The target is a DUF5666 domain-containing protein from Alphaproteobacteria.

Target sequence: MENTMNNVQFTRRAAIGAASAALLASTTAFAHHGWAWTEDETYQLTGAIEDIYLGNPHARLKIKAADGVWDVDLAPPARTLRAGFDESAAKVGDAVTATGNRSRDHGQRVMKAVTIEVNGKRYDVYPDRVRPS

Starting minibinder: MSPEEQRLLQEFVALAAEFEAAVKRGPSLEELREFRERFLQLIRKVERNGSDRELFRRAAMWLEYVEEAMFEKREALAAAAAQ

Predicted structure:
């Protein structure tokens, strides 16, 4: 009887987990397409912020690095704000480090940021993609 | 740009404009799911075409925008139900 009741609770939790897995599966499919244009290797970019855009469809920084100005995609405004990166996080001229994945087209200085570090604070825009090291 | 790439770009621009208009009206979750499917279909066409990485990046950005709008809508519906 105890095992039967535990199975009922496990089944309801499994059903809730299945619904969450379906939602995560949608998020994963979305995340795959959102990153498919990028290299798999982690890329780190250091420079100075040249422009800050926090609007739709995605927030974006322009970062002046040693090799030129980079377009650095963040997330849609709601996700970017959930990471804590808002109007008070940075200003033009601030030293910044972006870690993420650059475009497979190396003729373009474009990357998608997983994390932004600025003014002594780290912002995990895509926390599920943060890698150790 | 090839004629196929031009057609796909025009399709993207029109779809993005439709979505922005829907956002202004306050879309239902069902409408958002329909936009998600339309952006996915467009991404697959761009992927099969194989040559326009910038259009793929832009379409992928818009897909994420739609999915975040879905997340926001679900959060709003959950909050209203809790009141």
């Amino acid at each position: 009887m105890e095992n039967t009741m535990n199975n009922v609770q496990f089944t309801r939790r499994a059903a809730i987990g299945a619904a969450s897995a379906a939602l995560l599966a949608s998020t994963t499919a979305f995340a795959h397409h959102g990153w498919a244009w990028t290299e798999d290797e982690t890329y780190q970019l250091t420079g100075a912020i040249e422009d800050i855009y926090l609007g739709n469809p995605h927030a974006r920084l322009k970062i002046k690095a040693a090799d030129g100005v980079w377009d650095v995609d963040l997330a849609p405004p709601a996700r970017t704000l959930r990471a804590g990166f808002d109007e008070s996080a940075a200003k033009v001229g601030d030293a910044v480090t972006a870690t993420g994945n650059r475009s497979r087209d190396h003729g373009q200085r474009v990357m998608k940021a997983v994390t932004i570090e600025v003014n002594g604070k780290r912002y995990d825009v895509y926390p599920d993609r943060v890698r150790p090291s | 740009m090839s004629p196929e790439e031009q057609r796909l770009l025009q399709e993207f621009v029109a779809l993005a404009a439709e979505f922005e208009a829907a956002v202004k009206r306050g879309p239902s979750l069902e409408e958002l799911r329909e936009f998600r499917e339309r952006f996915l279909q467009l991404i697959r066409k761009v992927e099969r075409n194989g040559s326009d990485r910038e259009l793929f990046r832009r379409a992928a950005m818009w897909l994420e925008y739609v999915e975040e709008a879905m997340f926001e809508k679900r959060e709003a519906l959950a909050a209203a139900a809790a009141q």

All structures and binding effects here are predictions from computer-modelled interfaces, not measurements.

## Positions 53, 63 and 65

Where does a binder with Arg53 to Ala, Leu63 to Tyr and Tyr65 to Leu stand against the starting design? Ahead of it in predicted binding. All three sit on helix 3. Ala53 still touches the target's Asp105 without the salt bridge, Tyr63 packs against target His33 as leucine did, and Leu65 keeps contact with target Asn56 and Pro57 but loses the hydrogen bond to Asn56. The pose shifts, bringing binder Leu40 onto target His33 and binder Ala60 onto target Gly34, while some other packing is lost. A better overall fit may outweigh the lost polar bonds, though no single edit can be credited. This variant becomes the running best.

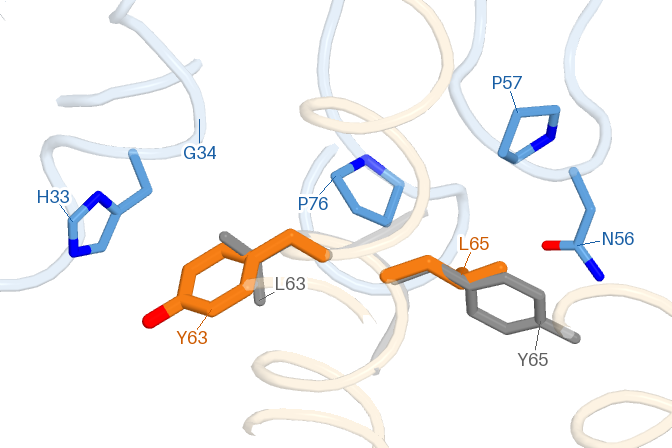
Tyr65 to Leu and Leu63 to Tyr near target His33, Asn56 and Pro57, with old side chains gray, new ones orange and target residues blue. Each close-up shows one of several predicted models, with close polar atoms joined by dashes; the text follows the consensus of the predictions, so the two can differ.

## Positions 65 and 68

Are Leu65 to Phe and Glu68 to Lys likely to reinforce the interaction? No, it is predicted to be badly undermined, with no reliable pose. Binder Glu68 forms salt bridges with the target's Arg79 and Arg82, which lysine would probably repel. The bulkier Phe65 might also fit poorly against target Asn56 and Pro57.

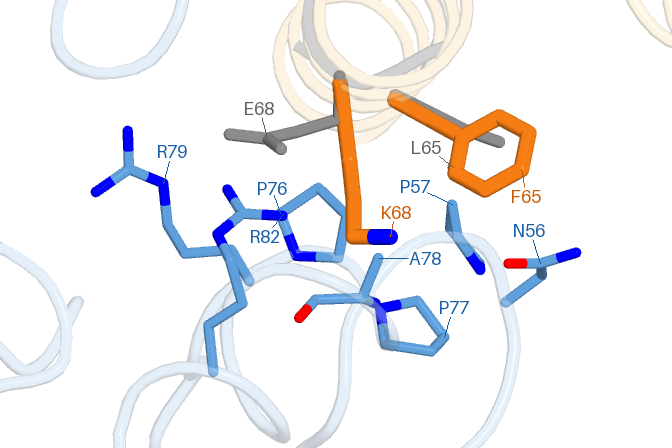
Glu68 to Lys and Leu65 to Phe near target Asn56, Pro57, Arg79 and Arg82.

## Positions 54, 68 and 71

With Glu54 to Lys, Glu68 to Arg and Phe71 to Thr, would the complex be more or less stable? Far less stable by prediction, and the binder cannot be placed with confidence. Binder Glu54 has no steady contact to lose. Arg68, however, would put positive charge beside the target's arginines, and Thr71 removes the ring that lies against target Arg82.

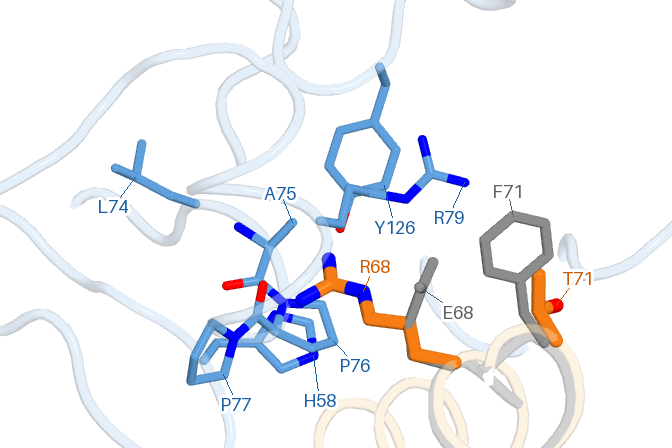
Glu68 to Arg and Phe71 to Thr near target Pro76, Arg79 and Tyr126.

## Positions 40 and 57

How do Leu40 to Glu and Arg57 to Asn affect the bound state? It is strongly destabilised in the model. Binder Arg57, on helix 3, packs against the target's Trp37 and Val110 and pairs with its Asp73. The short, neutral asparagine keeps only Trp37. On helix 2, Glu40 trades target His33 for Phe30, and the shifted binder also loses its Phe56 and Ala60 contacts.

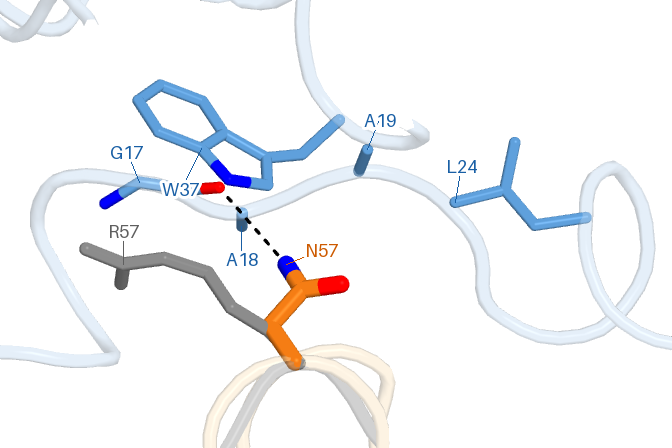
Arg57 to Asn near target Leu24 and Trp37.

## Positions 43, 44 and 52

Where do Ile43 to Phe, Arg44 to Tyr and Asp52 to Leu leave the binder? About level with the running best in predicted binding. On helix 2, Phe43 packs against target His33 and Ala36, and Tyr44 hydrogen-bonds to that histidine. In the binder's loop, Leu52 gives up aspartate's contact with target Phe10. The added contacts bring no clear net gain, and the edits are not kept.

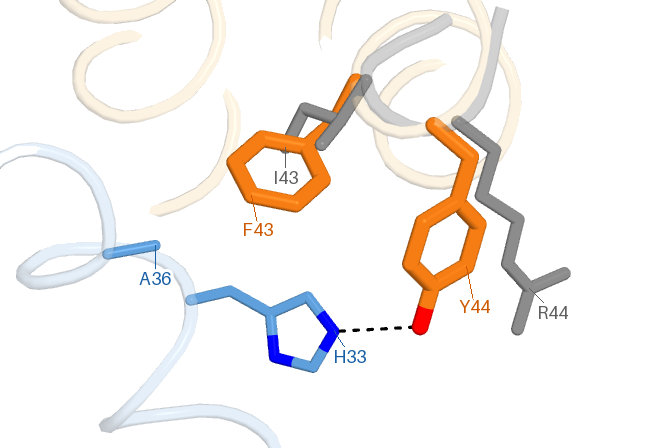
Ile43 to Phe and Arg44 to Tyr beside target His33 and Ala36.

## Positions 5, 53 and 68

Is the interaction likely to be reinforced by Glu5 to Arg, Ala53 to Met and Glu68 to Lys? No, the prediction is much weaker binding and no dependable pose. Binder Glu5 only grazes target Phe10, and Ala53 rests against target Asp105. Neither edit is isolated, but this is another collapse with a positive residue at 68, which points to repulsion from the target's arginines.

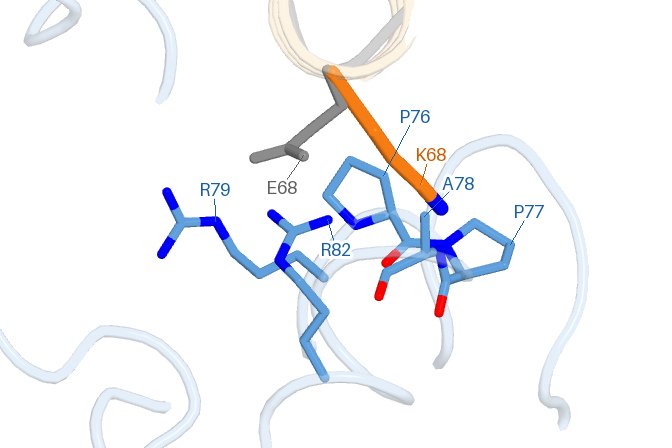
Glu68 to Lys near target Pro76, Arg79 and Arg82.

## Positions 57 and 63

Would Arg57 to Ala and Tyr63 to Leu make the complex more or less stable? Much less stable, as modelled. Leu63 still packs against target His33, whereas Ala57 loses arginine's hold on target Trp37, Val110 and Asp73. That loss is the likelier cause, and a new salt bridge from binder Glu72 to target Arg82 does not make up the deficit.

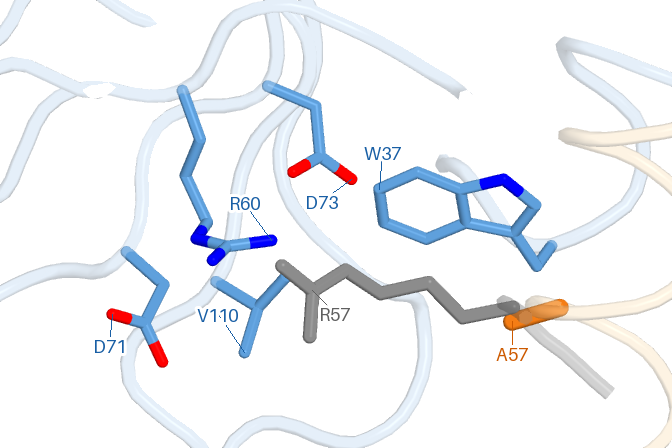
Arg57 to Ala near target Trp37, Asp73 and Val110.

## Positions 40, 43 and 64

What do Leu40 to Tyr, Ile43 to Asn and Glu64 to Tyr do to the bound state? They are predicted to destabilise it severely. Binder Glu64, on helix 3, packs among the target's His58, Pro76 and Tyr126, hydrogen-bonds to Tyr126 and forms a salt bridge with Lys112. Tyr64 keeps none of this. The binder docks differently, with Tyr40 and Asn43 against target Pro57 and Tyr64 against target Phe30.

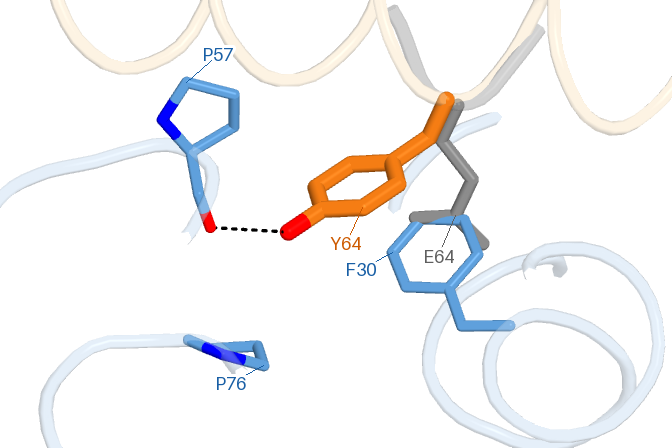
Glu64 to Tyr near target Phe30, Pro57 and Pro76.

## Positions 63, 64 and 72

Where does the variant with Tyr63 to Asn, Glu64 to Trp and Glu72 to Tyr stand? Far behind the running best in the prediction, without a trustworthy pose. Tryptophan cannot pair with target Lys112 and may be too bulky for glutamate's place. The other edits alter the side chains lying against target His33 and Ala78, so they could share the blame.

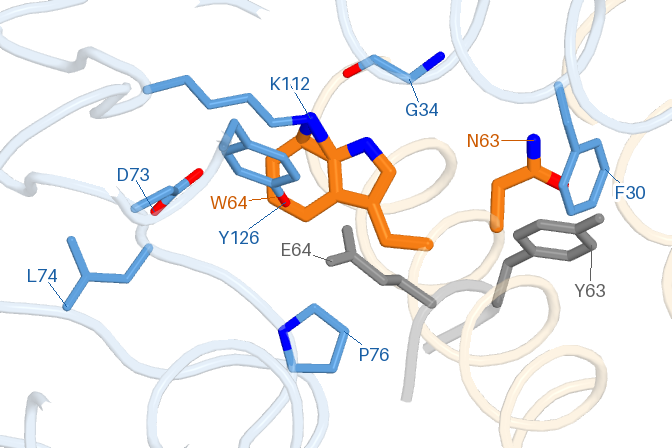
Glu64 to Trp and Tyr63 to Asn near target Phe30, Lys112 and Tyr126.

## Positions 44, 47 and 57

Are Arg44 to Leu, Glu47 to Lys and Arg57 to Phe likely to strengthen the interaction? No, it is expected to weaken greatly. Binder positions 44 and 47 have little or no target contact before or after. Phe57 packs against target Trp37 but loses Val110 and the Asp73 salt bridge, suggesting that a hydrophobic ring cannot replace arginine here.

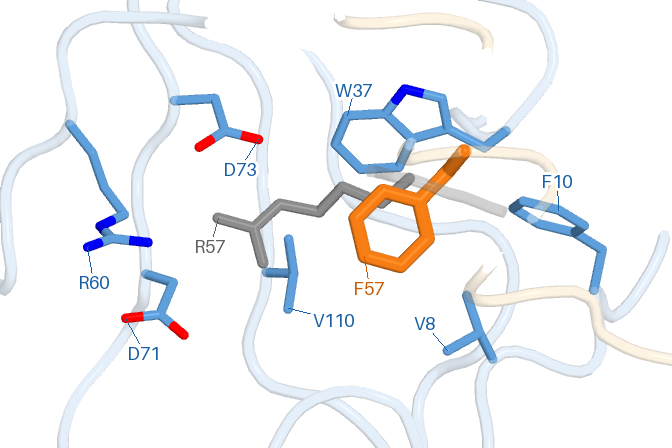
Arg57 to Phe near target Trp37, Asp73 and Val110.

## Positions 1 and 57

If Met1 to Tyr and Arg57 to Tyr went in, how stable would the complex be? Far less stable, according to the model. The binder's first residue makes no steady contact either way. Tyr57 touches target Trp37 and even hydrogen-bonds to target Asp73, but lacks the salt bridge and the Val110 contact. The site appears to need arginine's charge and reach.

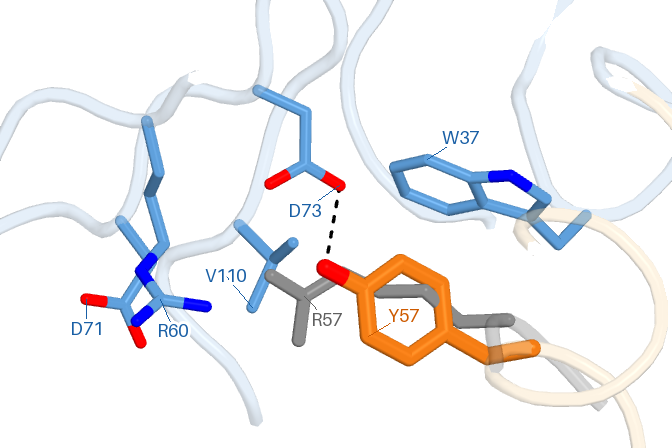
Arg57 to Tyr near target Trp37, Asp73 and Val110.

## Positions 64 and 68

How would Glu64 to Gly and Glu68 to Asn change the bound state? The model has it greatly destabilised. Gly64 merely brushes target Gly34, and glycine may also loosen the helix. Asn68 hydrogen-bonds to target Arg79, but the salt bridges from both positions are gone. With no positive charge added, this suggests that losing these acidic side chains is costly in itself.

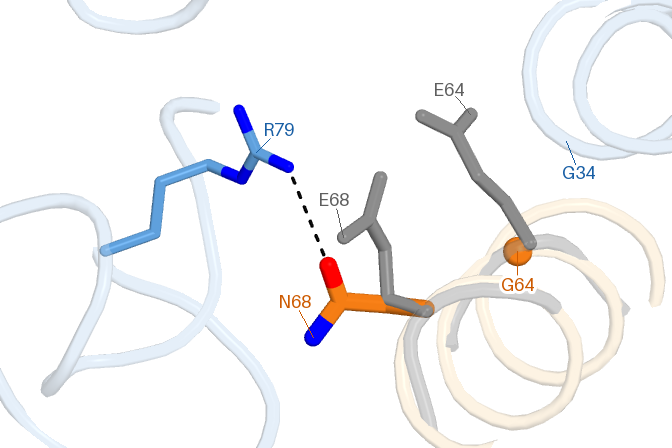
Glu64 to Gly and Glu68 to Asn near target Gly34 and Arg79.

## Positions 44, 52 and 61

Where do Arg44 to Asp, Asp52 to Glu and Met61 to Ile put the binder? Behind the running best in predicted binding. Asp44 and Glu52 make no steady contact, so the loop's touch on target Phe10 is lost. Ile61 still packs against target Pro57 and His58 but lacks methionine's backbone hydrogen bond to His58. Its branched shape may disturb the fit, since nearby binder Glu64 and Leu65 also lose contacts.

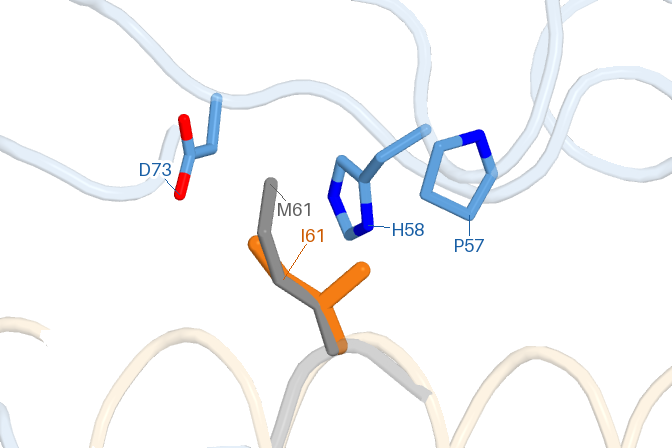
Met61 to Ile near target Pro57, His58 and Asp73.

## Positions 52 and 58

Are Asp52 to Asn and Arg58 to Gln likely to reinforce the interaction? Yes, it is predicted to strengthen. Neither neutral replacement steadily touches the target, and Asn52 loses the contact with target Phe10. The benefit seems indirect: as the pose shifts, binder Glu47 gains a salt bridge with target Arg104, and binder Glu54 a hydrogen bond with target Gln108. Both edits join the running best.

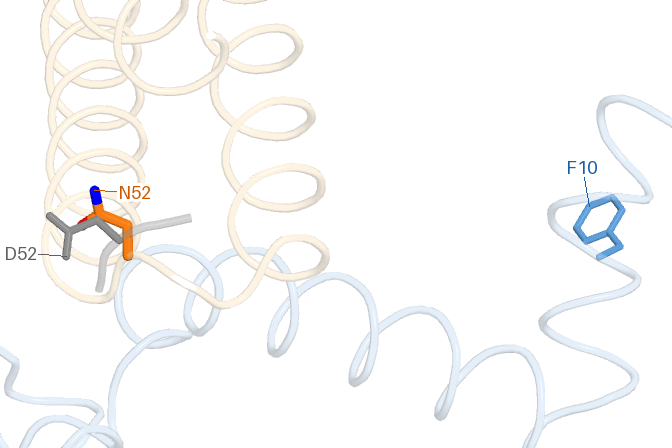
Asp52 to Asn near target Phe10.

## Positions 1, 52 and 56

Would the complex be more or less stable with Met1 to Leu, Asn52 to Glu and Phe56 to Leu? Less stable, by prediction. Binder positions 1 and 52 remain without steady contacts, and Leu56 packs against target Ala36 and Trp37 as phenylalanine did. The cost may lie in the shifted pose, which breaks the links to target Arg104, Asp105 and Gln108.

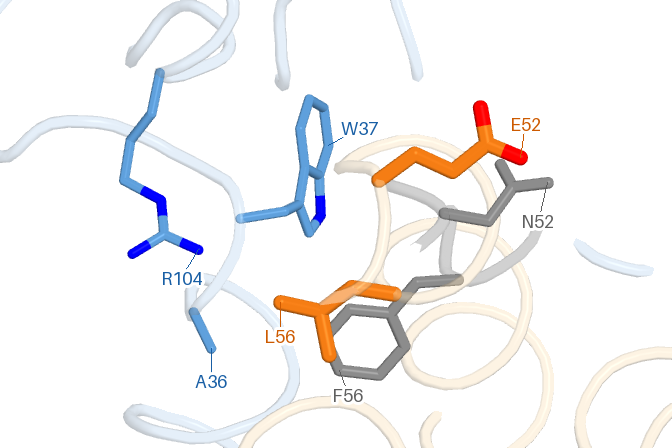
Phe56 to Leu and Asn52 to Glu near target Ala36, Trp37 and Arg104.

## Positions 51 and 52

What is the impact of Ser51 to Gly and Asn52 to Glu on the bound state? It is destabilised in the model. Neither loop position has a steady target contact before or after, but the pose shifts and binder Glu54 loses its hydrogen bond to target Gln108. Every variant with Glu52 falls behind, although that edit is never tested alone.

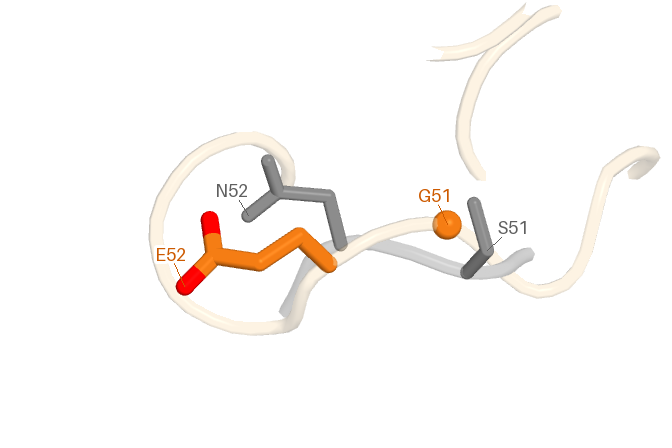
Ser51 to Gly and Asn52 to Glu, with no target residue near enough to be drawn.

## What the target wants

The best design overall carries Asp52 to Asn, Arg53 to Ala, Arg58 to Gln, Leu63 to Tyr and Tyr65 to Leu.

Its sequence: MSPEEQRLLQEFVALAAEFEAAVKRGPSLEELREFRERFLQLIRKVERNGSNAELFRQAAMWYELVEEAMFEKREALAAAAAQ

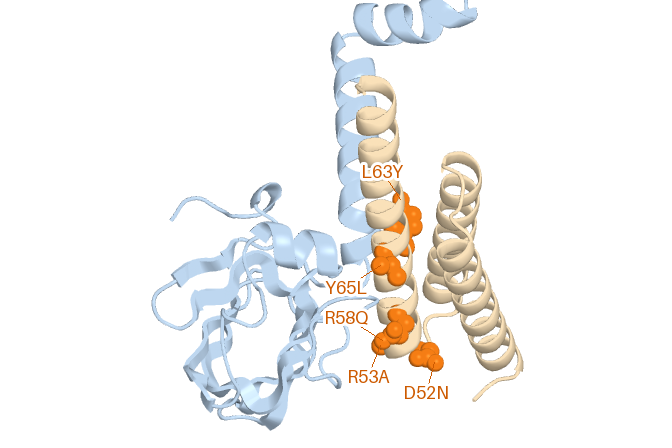
The final complex, with the target pale blue, the binder pale orange and side chains that differ from the start as orange spheres.

The predictions favor an interface carried by the binder's helix 3, with charges matched to the target. They favor arginine at 57 for target Asp73, Trp37 and Val110, glutamate at 64 for target Lys112 and Tyr126, and glutamate at 68 for the target's Arg79 and Arg82 patch.

Around these, the favored binder packs Phe56 against target Trp37, Met61 and Leu65 against target Pro57, Leu40 and Tyr63 against target His33, and Phe71 against target Arg82. It has a small residue at 53 and neutral amides at 52 and 58, while Glu47 and Glu54 reach target Arg104 and Gln108.

Because the edits come in groups, these preferences are inferences. The predictions argue most strongly against positive charge at 68 and against small or aromatic replacements at 57 and 64, and more tentatively against glutamate at 52.